Mutating an antibody Fv against ribosomal protein uS15

The target is small ribosomal subunit protein uS15 from Leptospira borgpetersenii serovar Hardjo-bovis.

Target sequence: MIAAEQKKQIISNFARKAGDTGSTEVQIALIDARIKELNEHFKSHKKDFHSKTGLLRLVGKRKKLLDYLKRTELDRYKKLIETLGLRK

Starting Fv, numbered sequentially along each chain: VH: EVQLVESGGGLVQPGGSLRLSCAASGFTLSSYFMNWVRQAPGKGLEWVGQIIKIYPDYTTHYAESVKGRFTISRDDSKNSLYLQMNSLKTEDTAVYYCARINIFRSETMYWGQGTTVTVSS VL: DIVMTQTPLSLSVTPGQPASISCKSSQSLLYSDGTNSLNWVLQKPGQSPQRLIYEASKRDSGVPDRFSGSGSGTDFTLKISRVEAEDVGVYYCMQMKLSLTFGQGTKLEIK

Folding the sequences together gives this model.
């Protein structure tokens, strides 16, 4: 689970305007951080099937939001995937 | 209140190495997008690179002119940003600034005073 | 990367006269929400850079209203309605849509 201060940092950094807590970038960044946290947890707790199921669900949600951003806001998508290190 | 202070500039021979520091005060450096920007004598501003917090780590991005030679890092315990410069060329002679600039939204920009690097035989 | 081209590179102006600086980008800086990721930055002699204009047309805090920015997409203009001695320095346009890149700079001098 990501600490509340870390969530606040992510929202602040990826918000497109002050007070924006729900933009596609913010949503993707929060999910991405959770995925990375679960990946670290899974490496040291191989038997945790609940974390694996949660990870797969989050990866699917991130992909859905990324696909949406790519279709509607290609330049914002490119900036975000580079920033998050998600690119090929 | 927000202050950025660069240090570590100096004279170095071509092919040499130098490490620049940027001490931040008035904010937690690891929480913001940080950049290095340089200005060669009598020339314009040139972006060098950036470091961005991506939990649990960070990512860096560099201008093509410095890629593979320069490395940006930070030390959270010292609230400091670093620029490691290797394989220096005379073209790297410049004043180097650290800057707090958010690339996703417009907010106040903060720049340090700069530190001078001279690459000369 | 996005190339920023400024004209003129040098400008000599009589005090009280207007000045105009053009900036062109190799790619559109306009987002679908109508905002442009274009800033104008001034570096006064012996000082570090300071932002004047953000989002193509919005003045930063403390910037005199004689400074105005306009344009959208790939073509942008900074205007100074009446140049004063304190306006001397180098003006840069800067894009933040994809990484950070600057124009070559426009040196403003008093004639």
């Amino acid at each position: 689970m990501i600490a509340a201060e870390q969530k606040k940092q992510i929202i602040s950094n990826f918000a497109r305007k002050a007070g924006d807590t729900g933009s596609t970038e913010v949503q993707i960044a929060l999910i991405d951080a959770r995925i990375k946290e679960l990946n670290e947890h899974f490496k040291s707790h191989k038997k945790d099937f609940h974390s694996k199921t949660g990870l797969l669900r989050l990866v699917g949600k991130r992909k859905k939001l990324l696909d949406y951003l790519k279709r509607t806001e290609l330049d914002r998508y490119k900036k975000l995937i580079e920033t998050l290190g998600l690119r090929k | 209140e927000v202050q950025l202070v660069e240090s570590g500039g100096g004279l170095v021979q071509p092919g040499g190495s130098l490490r620049l520091s940027c001490a931040a005060s008035g904010f937690t450096l690891s929480s913001y997008f940080m950049n290095w920007v340089r200005q060669a004598p009598g020339k314009g501003l040139e972006w060098v690179g950036q470091i961005i917090k991506i939990y649990p780590d960070y990512t860096t991005h560099y201008a093509e002119s410095v890629k593979g030679r320069f490395t940006i890092s930070r030390d959270d315990s010292k609230n400091s940003l670093y620029l490691q410069m290797n394989s220096l060329k005379t073209e790297d002679t410049a004043v180097y600034y650290c800057a707090r600039i958010n690339i996703f939204r417009s907010e106040t920009m903060y720049w340090g005073q700069g530190t001078t690097v001279t690459v000369s035989s | 990367d996005i190339v920023m081209t400024q004209t003129p590179l040098s400008l000599s102006v009589t005090p009280g006269q207007p000045a105009s600086i053009s900036c062109k980008s190799s790619q559109s800086l306009l987002y679908s929400d109508g905002t442009n990721s274009l800033n104008w930055v001034l570096q006064k002699p012996g000082q570090s850079p300071q932002r004047l204009i953000y989002e193509a047309s919005k003045r930063d805090s403390g910037v005199p209203d004689r400074f105005s920015g306009s344009g959208s997409g790939t073509d942008f203009t900074l205007k100074i309605s009446r140049v004063e001695a304190e306006d001397v320095g180098v003006y840069y346009c800067m894009q933040m849509k994809l990484s950070l890149t600057f124009g070559q700079g426009t040196k403003l001098e008093i004639k």

All structures and changes in binding described here are predictions, not measurements.

1. The mutant carrying heavy p.Ile103Leu with light p.Thr35Ser and p.Lys97Leu is predicted to perform worse than the starting Fv, which remains the working design. Light Leu97 still rests against target Asp75 but cannot form lysine's salt bridge. Heavy Leu103 keeps the backbone hydrogen bond to target Lys79, and light residue 35 stays peripheral. The cost cannot be assigned to any one mutation.

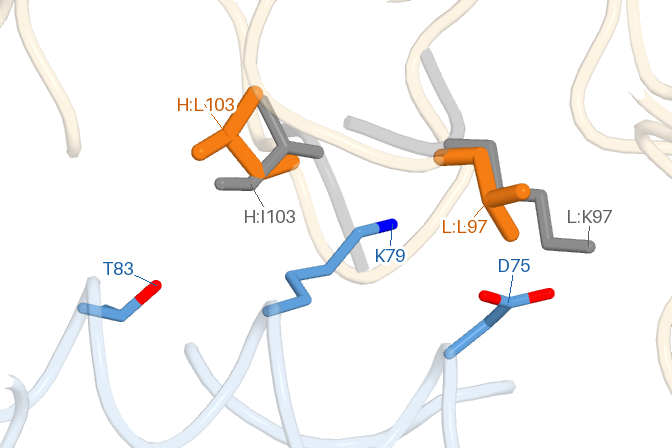
Light p.Lys97Leu and heavy p.Ile103Leu near target Asp75, Lys79 and Thr83, with old side chains gray, new ones orange and target residues blue. Each close-up shows one of several predicted models, with close polar atoms joined by dashes; the description keeps to bonds found in a majority of the models.

2. Here heavy p.Tyr32His with light p.Lys58Asn and p.Lys97Arg keeps predicted binding steady. Light Arg97 preserves the positive charge and the salt bridge to target Asp75, adding a backbone hydrogen bond to target Lys79. Heavy residue 32 only grazes target Asn13, and light residue 58 makes no lasting contact. None is retained.

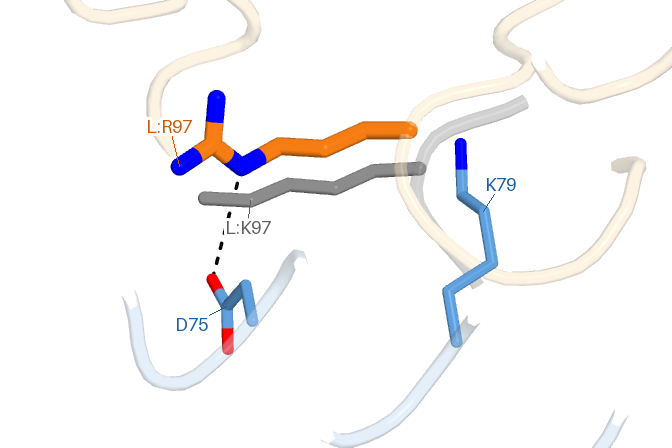
Light p.Lys97Arg beside target Asp75 and Lys79.

3. With heavy p.Lys53Ala and light p.Tyr31Asp, computed affinity matches that of the working design, which stands. Light Tyr31 lies against target Arg76 and hydrogen-bonds to target Lys79, whereas aspartate does neither. Heavy residue 53 is marginal in both forms. New contacts from light Lys97 and Leu98 around target Lys78 and Lys79 may offset the loss.

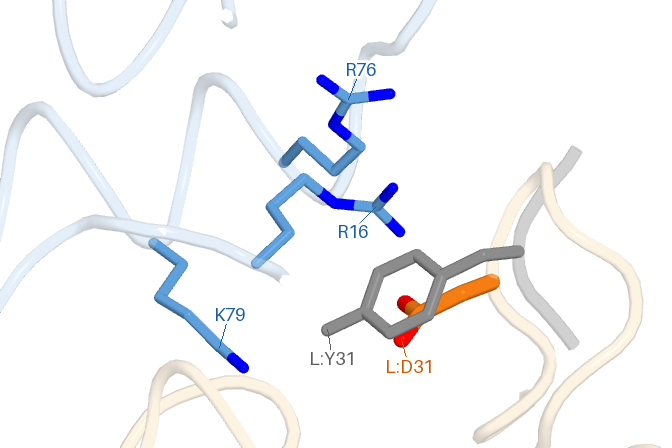
Light p.Tyr31Asp with target Arg16, Arg76 and Lys79.

4. For heavy p.Ile103Leu with light p.Lys97Tyr, the prediction is likely no change. Light Tyr97 replaces the salt bridge to target Asp75 with a hydrogen bond and maintains the packing, while heavy Leu103 keeps its backbone bond to target Lys79. A charge at light position 97 therefore seems dispensable. Neither mutation is kept.

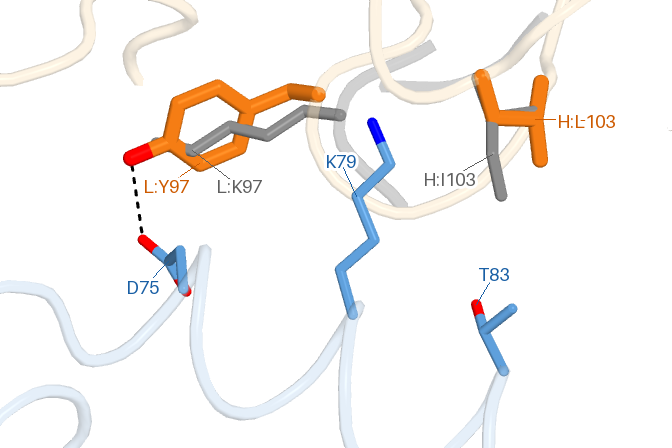
Light p.Lys97Tyr and heavy p.Ile103Leu with target Asp75, Lys79 and Thr83.

5. Computationally, the mutant carrying heavy p.Tyr32His and p.Ile103Leu with light p.Met96Lys binds comparably to the working design, which is unchanged. Heavy residue 103 and light residue 96 hold target Lys79 through their backbones, which probably explains why their side chains can vary. Heavy His32, like tyrosine, only brushes target Asn13.

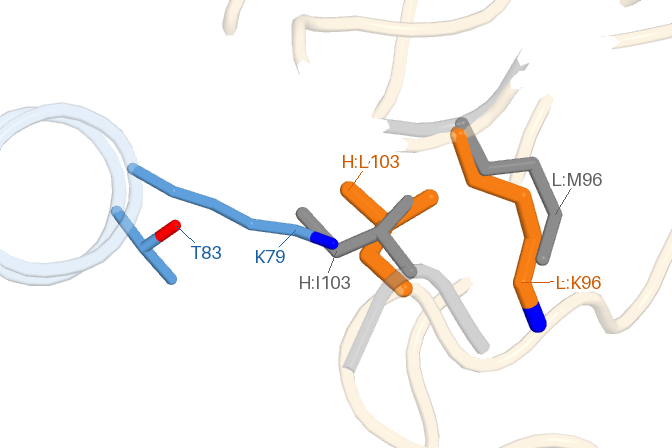
Heavy p.Ile103Leu and light p.Met96Lys near target Lys79 and Thr83.

6. The modelled effect of heavy p.Phe104Gln with light p.Glu55Tyr is to reduce binding, and both are dropped. Heavy Phe104 nestles among target Phe14, Lys79, Leu80 and Thr83, whereas glutamine lies against only target Asn13 and Phe14. A polar amide probably fills this largely nonpolar patch poorly. Light Tyr55 gains a hydrogen bond to the backbone of target Arg16, but its separate effect is unknown.

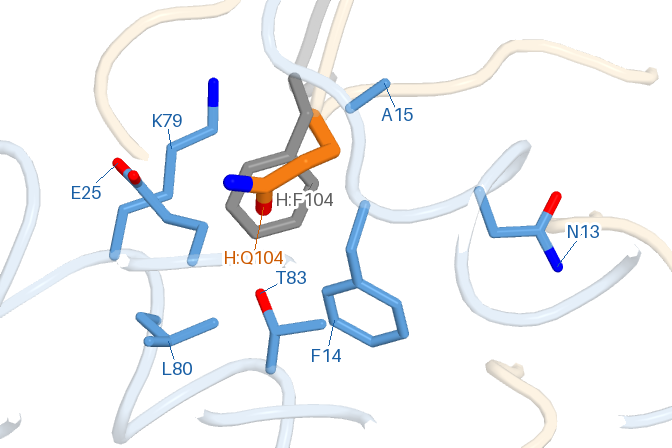
Heavy p.Phe104Gln among target Asn13, Phe14, Lys79, Leu80 and Thr83.

7. Against the target, the mutant with light p.Met96Tyr and p.Lys97Tyr is predicted to perform on par with the working design, and is not adopted. Light Tyr96 keeps the backbone bond to target Lys79, and light Tyr97 adds its own. The latter still leans on target Asp75, again suggesting that the salt bridge is optional.

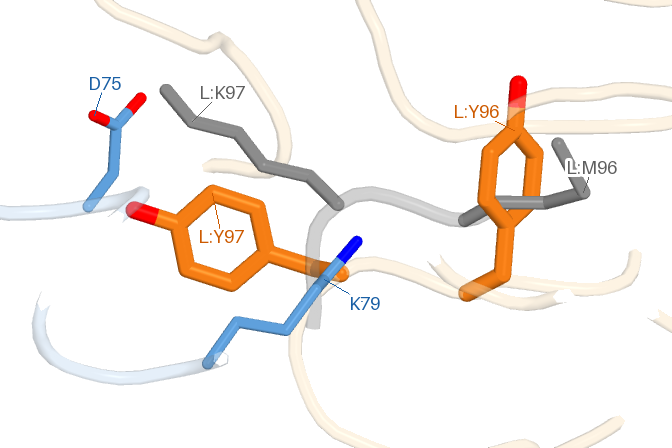
Light p.Lys97Tyr and p.Met96Tyr beside target Asp75 and Lys79.

8. Here heavy p.Pro56Trp with light p.Met96Glu and p.Lys97Trp lowers predicted binding, so the working design stays. Heavy Trp56 extends proline's contact with target Lys36 to Glu37 and Glu40. Light Trp97 trades the salt bridge to target Asp75 for a hydrogen bond, and light Glu96 keeps its backbone bond. Heavy Ile52 and Ile54, however, lose their respective contacts with target Thr83 and Lys36. The added bulk or negative charge may be unfavorable, but the contacts do not settle which.

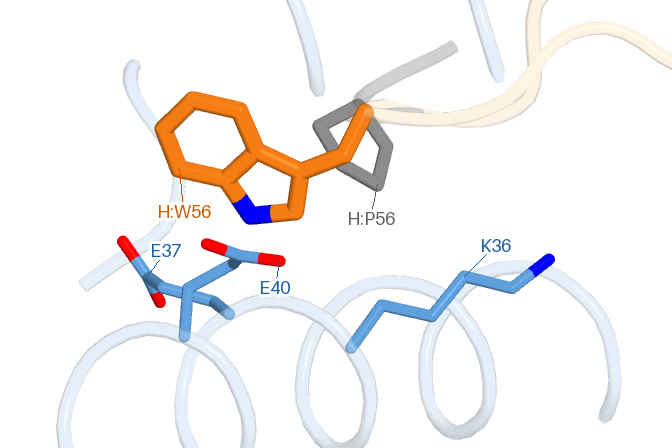
Heavy p.Pro56Trp with target Lys36, Glu37 and Glu40.

9. With heavy p.Ile52Phe and light p.Asp33Ser, computed affinity decreases, and the pair is discarded. Light Ser33 gives up aspartate's salt bridge to target Arg16. The larger ring of heavy Phe52 settles against target Asn13 and Phe14, whereas isoleucine meets target Thr83. Either the lost charge pair or the shifted packing could be responsible.

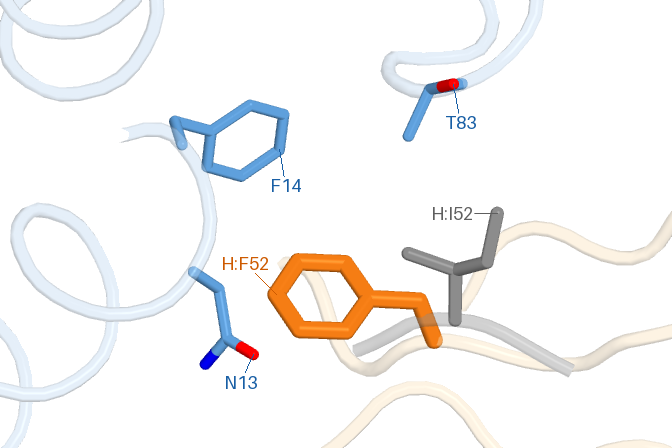
Heavy p.Ile52Phe near target Asn13, Phe14 and Thr83.

10. For heavy p.Arg105Asp with light p.Tyr31Gln and p.Lys97Asp, the prediction is much worse binding, and none is kept. The mutant cannot be placed reliably on the target, so its contacts are unknown. In the working design, heavy Arg105 engages target Ser12, Ala15 and Arg16, light Tyr31 engages target Arg76 and Lys79, and light Lys97 pairs with target Asp75. Disturbing all these sites, while putting an acid near target Asp75, is plausibly too disruptive.

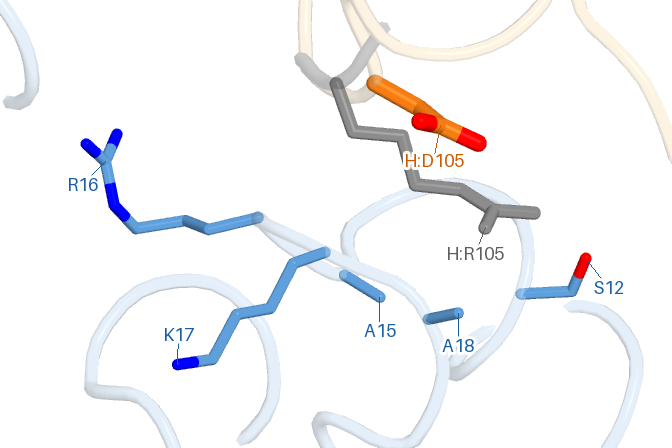
Heavy p.Arg105Asp with target Ser12, Ala15 and Arg16.

11. Computationally, the mutant carrying heavy p.Ile103Pro with light p.Thr35Ile and p.Lys97Tyr binds more favorably, and it becomes the working design. Heavy Pro103 preserves the backbone bond to target Lys79, light Tyr97 hydrogen-bonds to target Asp75 in place of the salt bridge, and light Ile35 merely skims target Arg16. Because light Tyr97 brings no evident gain in mutants 4 and 7, the other mutations probably contribute. Proline may stiffen heavy CDR3 in a suitable shape, though its effect is not isolated.

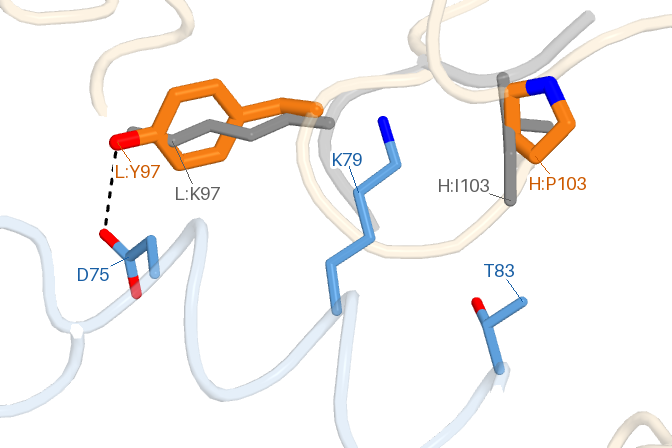
Light p.Lys97Tyr and heavy p.Ile103Pro with target Asp75, Lys79 and Thr83.

12. The modelled effect of heavy p.Asp57Tyr and p.Arg105Asn is to improve binding, and both join the working design. Heavy Asp57 sits near the like charge of target Glu40, and tyrosine replaces that likely repulsion with a hydrogen bond. Heavy Arg105 lies against target Ala15 and Arg16, while the shorter asparagine keeps the latter contact and hydrogen-bonds to the target backbone at Ser12 and Ala15. Either change, or both, could supply the gain.

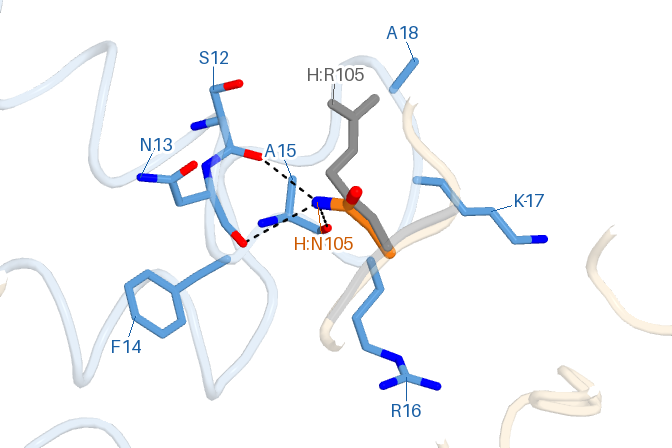
Heavy p.Arg105Asn beside target Ser12, Ala15 and Arg16.

13. The mutant with heavy p.Tyr32His and p.Met109Phe and light p.Ser99Arg is predicted to perform slightly worse than the working design, and is set aside. Light Arg99 forms a salt bridge to target Glu82, where serine has no stable contact. Heavy His32 stays peripheral, and heavy Phe109, like methionine, does not engage the target. Losses elsewhere, including the packing of heavy Asn105 against target Arg16, may outweigh the new bridge.

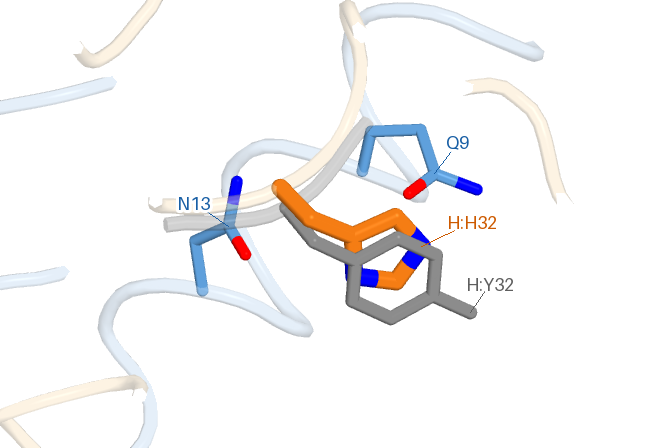
Heavy p.Tyr32His near target Gln9 and Asn13.

14. Here heavy p.Tyr32His with light p.Met96Lys and p.Ser99Arg leaves predicted binding steady, and the working design stands. Light Arg99 again pairs with target Glu82, light Lys96 maintains the backbone bond to target Lys79, and heavy His32 remains marginal. Heavy Ile54 slips off target Lys36, and light Leu98 off target Asp75. An added salt bridge need not yield a net gain.

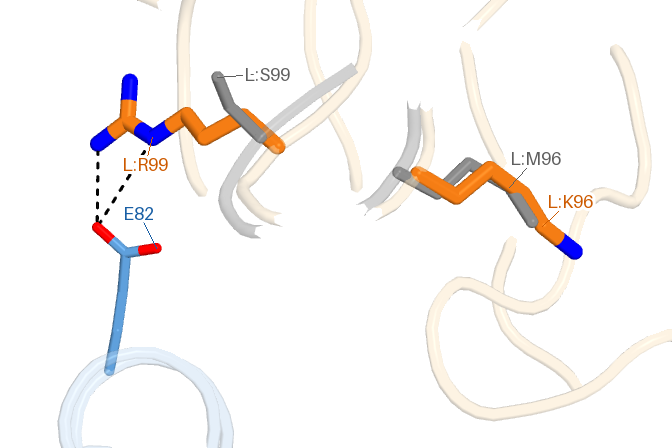
Light p.Met96Lys and p.Ser99Arg with target Glu82.

15. With heavy p.Pro56Lys and light p.Met96Lys and p.Ser99Arg, computed affinity increases, and all three enter the working design. Light Arg99 both lies against and pairs with target Glu82, while light Lys96 keeps its backbone bond. Heavy Lys56 abandons proline's contacts with target Lys36 and Glu40, yet nearby heavy Ile54, Tyr55 and Thr59 gain packing against target Ala33, Lys36 and Leu84, respectively. Removing proline may let heavy CDR2 settle better. Mutant 14 shares the light mutations but also alters heavy Tyr32, so the comparison is only suggestive.

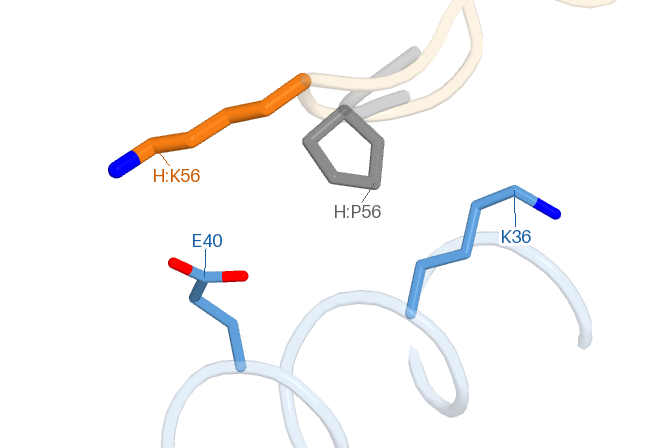
Heavy p.Pro56Lys with target Lys36 and Glu40.

16. For heavy p.Tyr32Leu and p.Ile52Phe with light p.Lys96Gln, the prediction is likely worse binding, and none is retained. Both heavy positions, previously marginal, now make firmer contact: Leu32 with target Gln9, and Phe52 with target Phe14 and Thr83. Light Gln96 keeps the backbone bond. Meanwhile, heavy Ile54, Phe104 and Asn105 lose packing against target Phe14, Glu25 and Arg16, respectively. Heavy Phe52 also accompanies the decline in mutant 9 and may crowd its neighbors, although it is never tested alone.

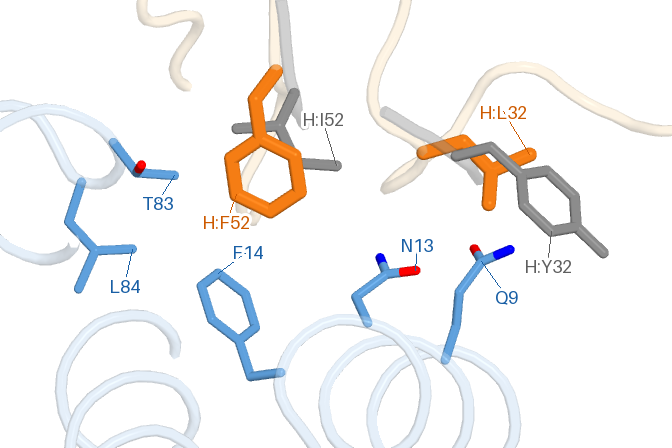
Heavy p.Ile52Phe and p.Tyr32Leu near target Gln9, Asn13, Phe14 and Thr83.

The best design overall is mutant 15, predicted to bind far better than the starting Fv, with a confidently modelled interface. It carries heavy p.Pro56Lys, p.Asp57Tyr, p.Ile103Pro and p.Arg105Asn, and light p.Thr35Ile, p.Met96Lys, p.Lys97Tyr and p.Ser99Arg.

Final sequence: VH: EVQLVESGGGLVQPGGSLRLSCAASGFTLSSYFMNWVRQAPGKGLEWVGQIIKIYKYYTTHYAESVKGRFTISRDDSKNSLYLQMNSLKTEDTAVYYCARINPFNSETMYWGQGTTVTVSS VL: DIVMTQTPLSLSVTPGQPASISCKSSQSLLYSDGINSLNWVLQKPGQSPQRLIYEASKRDSGVPDRFSGSGSGTDFTLKISRVEAEDVGVYYCMQKYLRLTFGQGTKLEIK

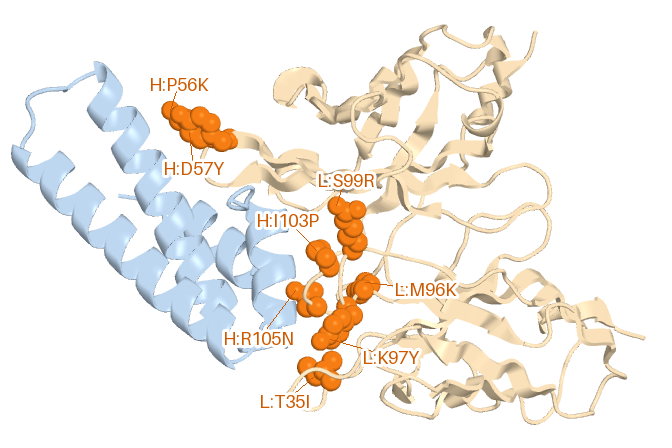
The final complex, with the target pale blue, the binder pale orange and side chains that differ from the start as orange spheres.

Against this target, the predictions favor a nonpolar center. Aromatic heavy Phe104 covers target Phe14, Leu80 and Thr83, supported by heavy Phe33 and Ile54, while heavy Tyr55 lies along target Lys36 and Glu37. Target Lys79 is held by light Tyr31 and by the backbones of heavy residue 103 and light residue 96, where several side chains are tolerated. The best model has proline at heavy 103 and lysine in place of proline at heavy 56, possibly for reasons of loop shape.

Around that center, the predictions favor matched polar partners: an uncharged hydrogen-bond donor at heavy 57 for target Glu40, an amide at heavy 105 for the target backbone, and tyrosine at light 97 for target Asp75. An acid at light 33 and arginine at light 99 complement target Arg16 and Glu82, respectively.

The predictions disfavor combinations that put a polar side chain at heavy 104, add large rings at heavy 52 or 56, remove the acid at light 33, or introduce acids at heavy 105 and light 97. Every mutant combines mutations, so each preference for a single position remains an inference.